Target, a histidine kinase-like protein from Actinomycetes (possibly a single domain): MPVVRFGFSPAPVHVRTARLVASSVAQQAPLPGELLSEVRQATGEACSRAVVRHRRFGISDLVRMQLTIGAHFVAEVADFAPVTSTQLRDVSPDPADLTTQTADDDTLTEEVALTLLAGLVTDLQVIEAPDGIGSIVRMSWPL

Starting binder, a nanobody: DVQLQASGGGSVQAGGSLRLSCVASQNLDEFFSVGWYRQVPGSQRERVALIRPSKIKYAGSVEGRFTISRDNAKNSIYLQMNNLKPEDSAVYYCRASDFSDYWGQGTQVTVSS

Backbone model:
């Protein structure tokens, strides 16, 4: 079962590279072309969110990524930023409600990113570390 | 798959010390975190000590008495437990995590009054 694991410095310029790596690996999977577009967009959004979280909290550790080809194509992005309340599961479609829930532009950006991912990827999990530091965004597509 | 082998448990009088060891089947730098948990029958496992690339974290009840460390050359994680109390009696489990969680088998620590 092919597994690709890598890390990148938490800078916006590296999100493009991470997305290209994910796209290249996904092309090795028997994914329909429309799902390839979802993988490309979703991995970009998840990586961008991880970069924002590391930069917000001054974390220089690498963002870590894992791509797995098995019964599903699985893309996972790990960051090591402190976990805050990120419960957006039933997010209102009204953008004004999102902006009134936070006073921090970076927190709002993170919440919007999760909302976009939830609308884009039906098999999405956000797995937060029990000690409140670090989280994994796991995205899965059936093969 | 990743394997973790825990050892070093035993019986000790209150105020005593024990040192737990856990050997991983791969290099510790491949994990996001490594650490120790404990469980008393009928309760959930609770975190005792955790090492991340940039940070070590302890449970408040053991801070100052327990020290976690690692030896990358031996793929080993240690928990030095000093000034042990009866409430520290539990089964201790080592844990390593990357995108998945890996658990060792438990090692019993028993502290008598």
């Amino acid at each position: 079962m092919p597994v690709v694991r890598f890390g990148f410095s938490p800078a916006p310029v590296h999100v493009r590279t991470a997305r290209l790596v994910a796209s290249s690996v996904a092309q090795q999977a028997p994914l329909p072309g429309e799902l390839l577009s979802e993988v490309r967009q979703a991995t970009g959004e998840a990586c961008s969110r991880a970069v924002v979280r590391h930069r917000r909290f001054g974390i220089s550790d690498l963002v870590r990524m894992q791509l797995t080809i098995g019964a599903h194509f699985v893309a996972e992005v790990a960051d090591f930023a402190p976990v805050t309340s990120t419960q957006l599961r039933d997010v209102s479609p009204d953008p004004a409600d999102l902006t009134t829930q936070t006073a921090d532009d970076d927190t709002l950006t993170e919440e919007v990113a999760l909302t976009l991912l939830a609308g884009l990827v039906t098999d999405l999990q956000v797995i937060e570390a029990p000690d409140g530091i670090g989280s994994i965004v796991r995205m899965s597509w059936p093969l | 798959d990743v394997q973790l082998q825990a050892s070093g448990g035993g019986s000790v009088q209150a105020g005593g010390s024990l040192r737990l060891s856990c050997v991983a089947s791969q290099n510790l730098d491949e994990f996001f975190s490594v650490g120790w948990y404990r469980q008393v029958p009928g309760s959930q496992r609770e975190r005792v000590a955790l090492i991340r690339p940039s940070k070590i974290k302890y449970a408040g009840s053991v801070e100052g008495r327990f020290t976690i460390s690692r030896d990358n050359a031996k793929n080993s994680i240690y928990l030095q437990m000093n000034n042990l109390k009866p409430e520290d009696s539990a089964v201790y489990y080592c844990r390593a995590s990357d995108f998945s969680d890996y658990w060792g088998q438990g090692t019993q620590v028993t502290v008598s009054s």

The site is a stretch of target strands and neighbouring loops. On the strands, the nonpolar Ala78 and Ile136 lie among Arg5, Arg64, Gln66 and Glu76, while the loops supply Asp61, Phe80, Asp131 and Ile133. Residues are numbered sequentially along each chain, not by an antibody scheme.

All structures and changes in binding here are computed; none was measured. Each mutant is made from, and compared with, the working design, meaning the best so far.

Problem 1. In the binder's CDR3, Asp98 forms a salt bridge with target Arg5. Phe99 rests on target Arg64, Met65, Gln66, Glu76, Val77, Ala78 and Ile136, and its backbone hydrogen-bonds to Arg138. What does D98E/F99I do?

Solution. The mutant is a much poorer predicted binder, with no reliable placement on the target. The longer acid may misalign the salt bridge, or isoleucine may cover the strands less well than a ring; the pair cannot separate these effects.

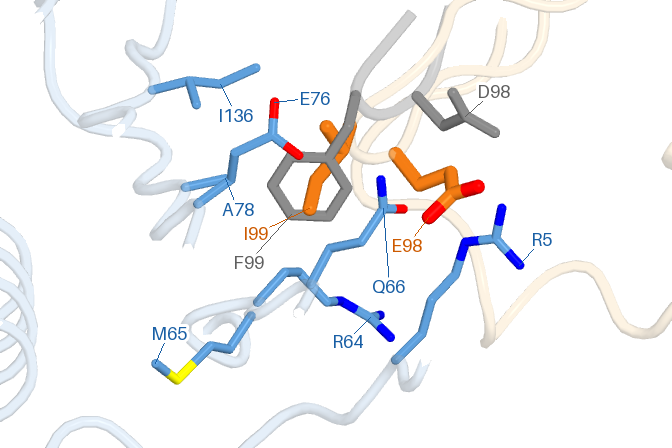
D98E/F99I near target Arg5, Arg64 and Ile136, with old side chains gray, new ones orange and target residues blue. Here and below, any dashes link polar atoms that lie close in one sampled model; some don't hold up in repeat predictions, and the text doesn't count them.

Problem 2. Binder Phe32, in CDR1, lies against target Arg64, Ala78 and Phe80, adjoining the patch under binder Phe99. How does F32I/F99Q fare?

Solution. It is a far poorer predicted binder, and its position is uncertain. Removing both rings probably strips much of the nonpolar packing from the interface.

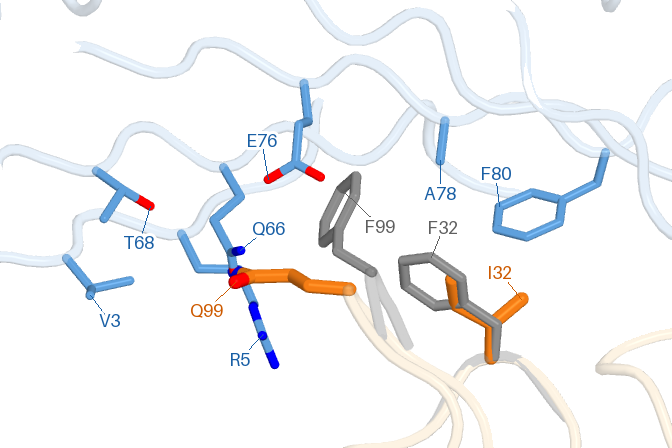
F32I/F99Q laid onto the earlier design's pose, with target Gln66, Ala78 and Phe80.

Problem 3. Arg52, in the binder's CDR2, makes a salt bridge with target Asp131, touches Ile133 and hydrogen-bonds to that residue's backbone. What follows from R52I?

Solution. This is about as good a predicted binder as the working design, which stays. Ile52 keeps only the packing against target Ile133, while binder Pro53 now meets target Phe80. That added contact may offset the lost polar bonds.

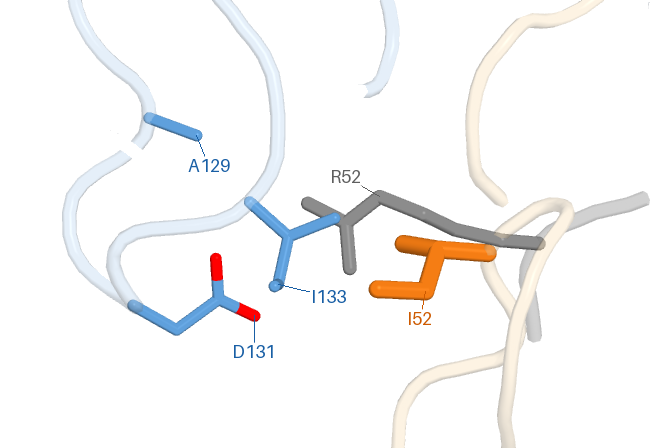
R52I beside target Ala129, Asp131 and Ile133.

Problem 4. F99M puts a flexible, nonpolar chain in place of the ring over target Ala78 and Ile136. What is the effect?

Solution. The result is a poorer predicted binder whose contacts cannot be assigned with confidence. Hydrophobicity alone seems insufficient here, perhaps because a flat, rigid ring fits the strand surface more closely.

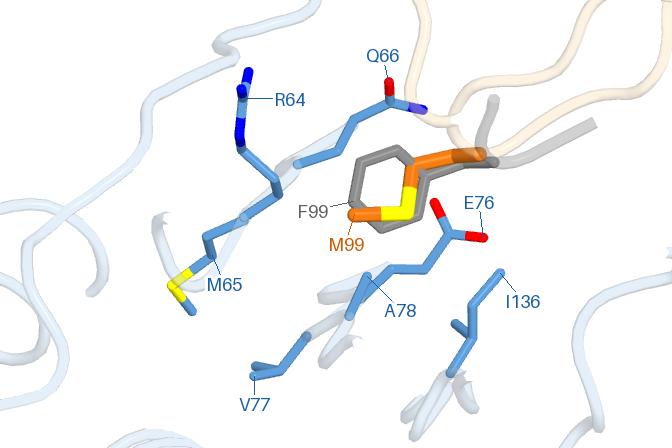
F99M among target Arg64, Gln66, Ala78 and Ile136.

Problem 5. What happens when F99S offers the same strands a small hydroxyl side chain?

Solution. Serine makes a much poorer predicted binder, with no dependable bound arrangement. It is probably too short to cover the surface that phenylalanine spans.

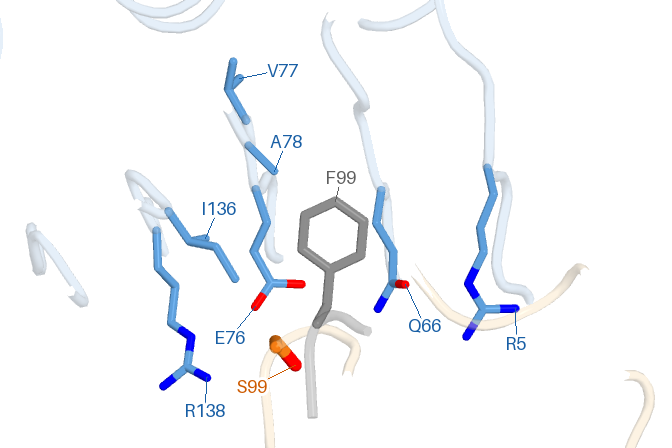
F99S with target Gln66, Glu76 and Ile136.

Problem 6. R52D/F99N reverses the charge facing target Asp131 and swaps the ring on the strands for a small amide. How does it compare?

Solution. It is a far poorer predicted binder and cannot be placed reliably. Binder Asp52 might repel target Asp131, but the single mutations at position 99 suggest that losing the ring could be enough.

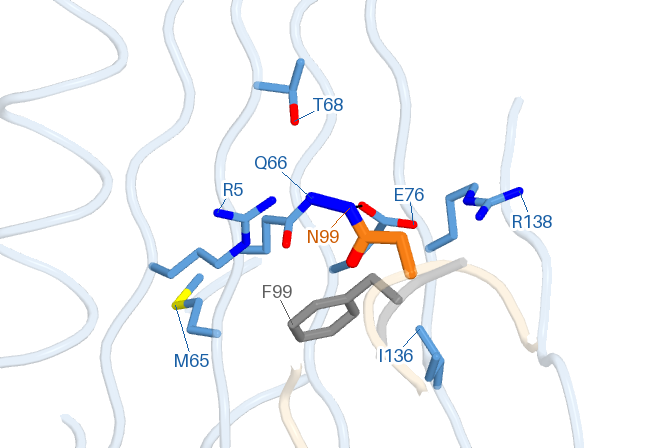
The F99N mutation near target Gln66, Glu76 and Ile136.

Problem 7. D98Y exchanges the acid paired with target Arg5 for a neutral aromatic. Which way does the prediction move?

Solution. The mutant is a poorer predicted binder, with uncertain geometry. Since only Asp98 changes, its charge or compact size probably matters; tyrosine cannot form the salt bridge.

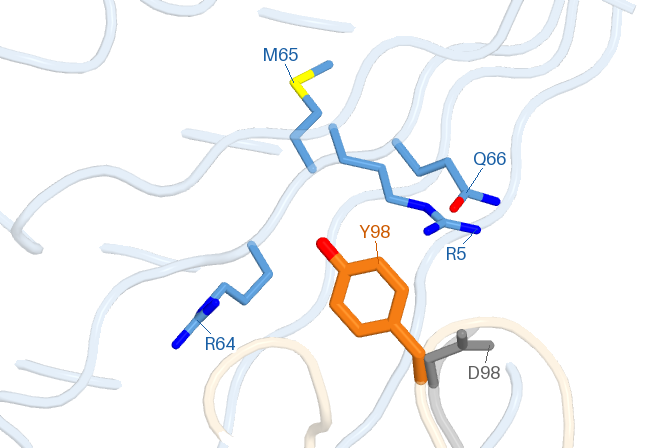
D98Y beside target Arg5, Arg64 and Gln66.

Problem 8. R52S shortens the binder side chain that reaches target Asp131 and Ile133. What results?

Solution. As a predicted binder it is roughly unchanged, and the mutation is not kept. Ser52 only grazes target Asp131, and binder Pro53 gains contact with target Phe80. As with isoleucine, packing next door may compensate for the missing arginine.

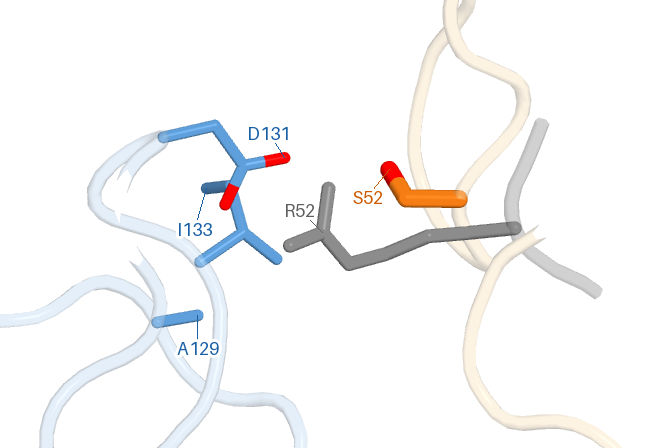
R52S with target Ala129, Asp131 and Ile133.

Problem 9. F32E/R52F puts an acid where the binder touches target Arg64, Ala78 and Phe80, and a ring where it pairs with Asp131. How does this fare?

Solution. A much poorer predicted binder results, lacking a trustworthy pose. Glutamate could in principle pair with target Arg64, but probably suits Ala78 and Phe80 badly. The ring at binder position 52 may also contribute.

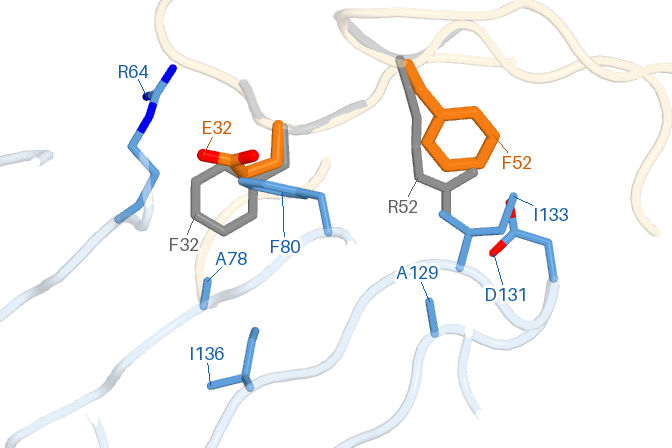
F32E/R52F laid onto the earlier design's pose, with target Arg64, Phe80 and Asp131.

Problem 10. F99G removes the side chain lying across the target strands altogether. What is the consequence?

Solution. This is a far poorer predicted binder, with no settled position. Glycine offers no side-chain packing and may also loosen CDR3.

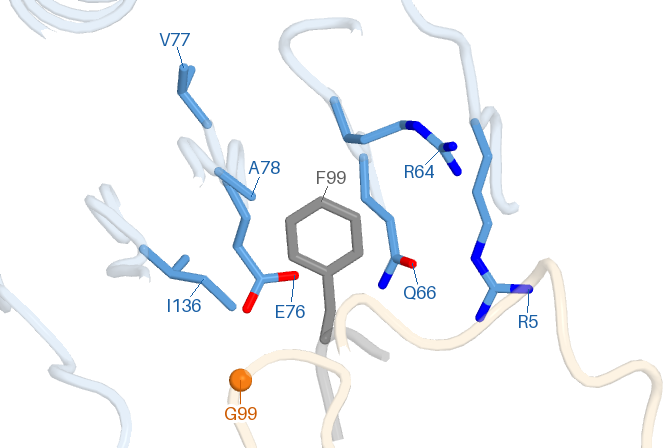
F99G near target Arg64, Ala78 and Ile136.

Problem 11. F32E/D98W replaces the ring beside target Phe80 with an acid, and the acid beside target Arg5 with a ring. What does the exchange do?

Solution. It gives a poorer predicted binder whose interface is unresolved. Lost packing and a lost salt bridge are both plausible causes. The contacts do not explain why the setback is smaller than with F32E/R52F.

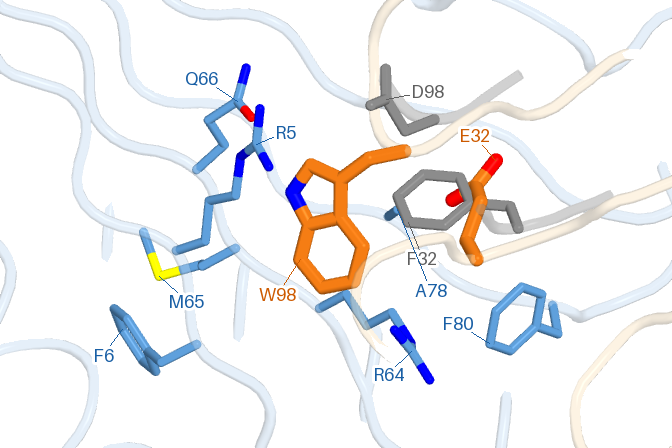
F32E/D98W with target Arg5, Arg64 and Phe80.

Problem 12. F99L presents a branched, nonpolar side chain to the patch around target Ala78 and Ile136. How does leucine compare with phenylalanine?

Solution. The mutant is a much poorer predicted binder and has no reliable pose. Together with methionine, this suggests that the patch favors the ring's size and flatness.

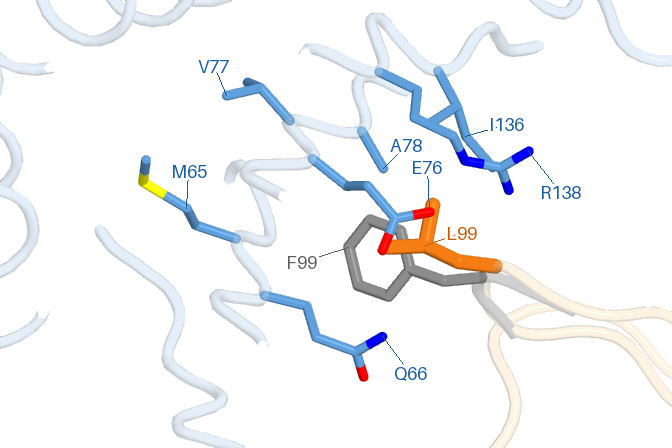
F99L laid onto the earlier design's pose, with target Gln66, Ala78 and Ile136.

Problem 13. F32Y/R52F adds a hydroxyl to the ring against target Ala78 and Phe80, and replaces the arginine paired with target Asp131. What happens?

Solution. The pair makes a poorer predicted binder, placed only uncertainly. The hydroxyl may be hard to bury, or position 52 may not accommodate a ring. Neither mutation is tested alone.

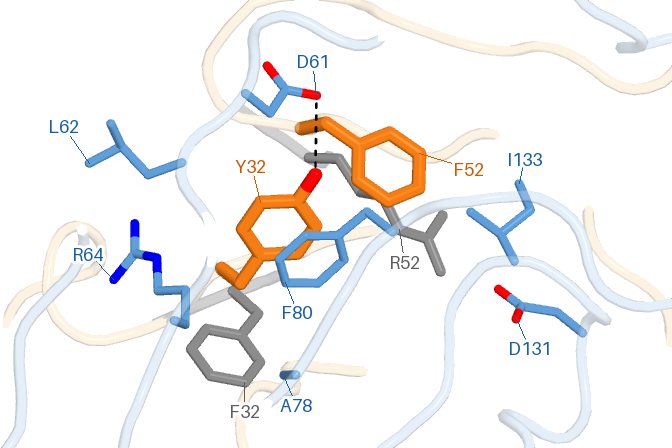
F32Y/R52F near target Arg64, Phe80, Asp131 and Ile133.

Problem 14. Binder Asp101, in CDR3, has no consistent contact with the target. What does D101S do?

Solution. The mutant is a better predicted binder and becomes the working design. Ser101 just brushes target Pro130. Elsewhere, binder Ser33 gains a hydrogen bond to target Asp131, binder Arg95 gains one to the backbone of target Pro130, and binder Arg52 meets target Phe80. Removing a negative charge may let the loop carrying Asp131 approach, or free Arg95 to engage it.

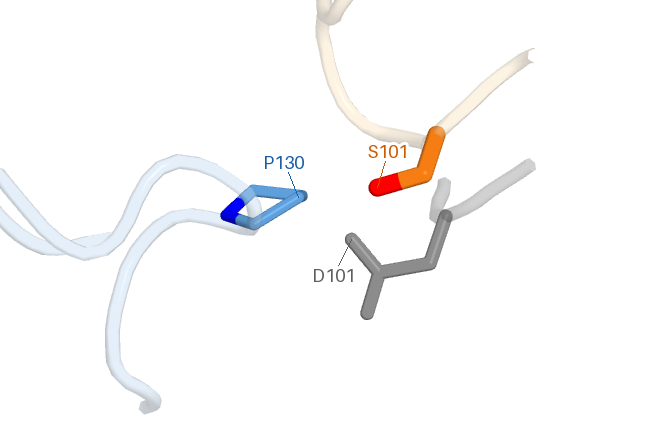
D101S beside target Pro130.

Problem 15. With Ser101 in place, binder Phe99 still covers target Arg64, Met65, Gln66, Glu76, Ala78 and Ile136. What comes of introducing a positive charge through F99K?

Solution. Lysine yields a far poorer predicted binder, with no clear bound arrangement. Any attraction to target Glu76 apparently fails to repay the loss of the ring.

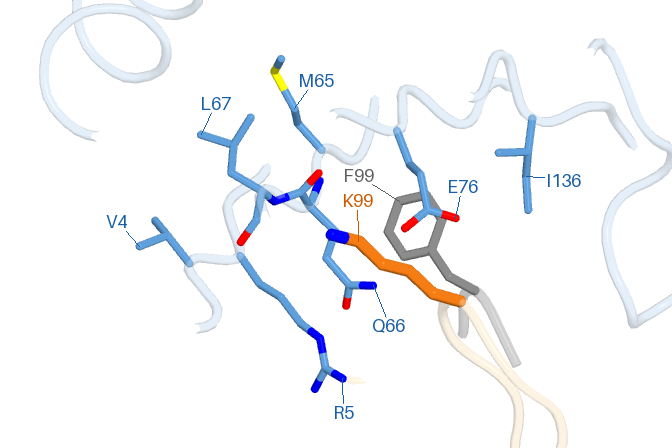
F99K laid onto the earlier design's pose, with target Gln66, Glu76 and Ile136.

Problem 16. Binder Arg52 now touches target Phe80 and Ile133, keeping its salt bridge to Asp131 and its hydrogen bond to the Ile133 backbone. What does R52S do in this setting?

Solution. It makes a much better predicted binder and joins D101S in the working design. Ser52 sits against target Ile133, binder Pro53 settles on target Asp61 and Phe80, and Tyr37 of the binder's framework hydrogen-bonds to target Asp131. The hydrogen bonds from binder Ser54 to target Asp61 and from binder Arg95 to target Pro130 are lost.

The smaller side chain may let the target loop sit closer to the framework. Because the same mutation is neutral with Asp101 present, its predicted benefit depends on D101S, perhaps because target Asp131 can settle in only once that acid is gone.

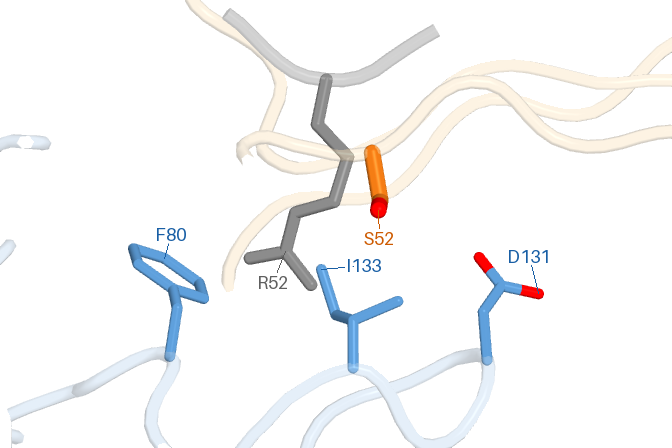
R52S with target Phe80, Asp131 and Ile133.

Problem 17. Binder Glu30, in CDR1, makes glancing contact with target Arg64, while binder Lys57, in CDR2, has no lasting target partner. How does E30G/K57T fare?

Solution. It is a better predicted binder, and both mutations are kept. Gly30 still only skims target Arg64, and Thr57 finds no steady partner, so the contacts do not explain the gain. Glycine might ease the CDR1 backbone, but neither mutation can be credited alone.

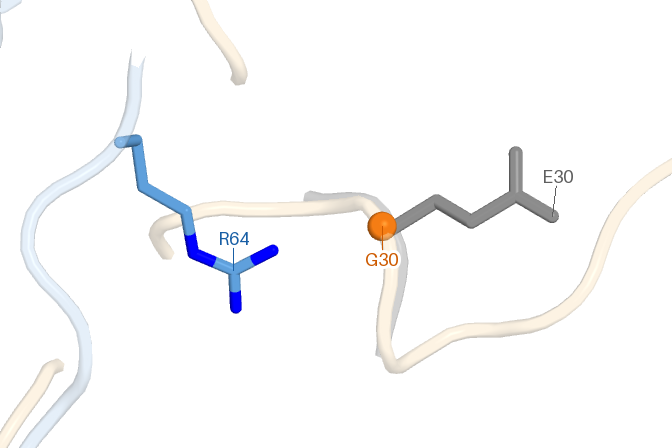
The E30G mutation beside target Arg64.

The best design overall carries E30G/R52S/K57T/D101S. It is a far better predicted binder than the start, with a confidently modelled interface.

Its sequence: DVQLQASGGGSVQAGGSLRLSCVASQNLDGFFSVGWYRQVPGSQRERVALISPSKITYAGSVEGRFTISRDNAKNSIYLQMNNLKPEDSAVYYCRASDFSSYWGQGTQVTVSS

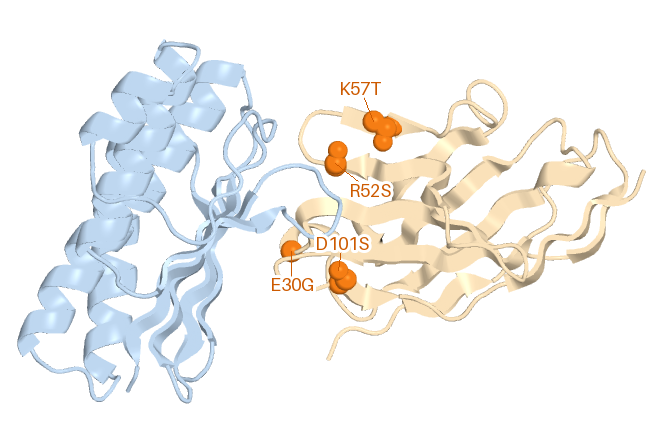
The whole final complex, with the target pale blue, the binder pale orange and side chains that differ from the start as orange spheres.

The predictions favor a binder with phenylalanine at both 99 and 32: the first across the target strands around Ala78 and Ile136, the second against target Arg64, Ala78 and Phe80. They also favor keeping binder Asp98, although its initial salt bridge to target Arg5 is not among the final contacts.

At the target's Asp131, they favor a cluster of polar partners: hydrogen bonds from binder Ser33, Tyr37 and Ser97, a salt bridge from Arg95, and a bond from Arg47 to the target backbone, with binder Leu50 packed alongside. These binder positions are not mutated, so their roles rest on the modelled structure. Small, neutral serines at 101 and 52 appear to support this arrangement together, with binder Pro53 resting on target Asp61 and Phe80.

The predictions argue against an acid at binder position 101, a bulky aromatic at 98 and, on the evidence of paired mutations only, replacing Phe32. Most clearly, they disfavor trading the ring at 99 for an aliphatic, polar, charged or very small residue.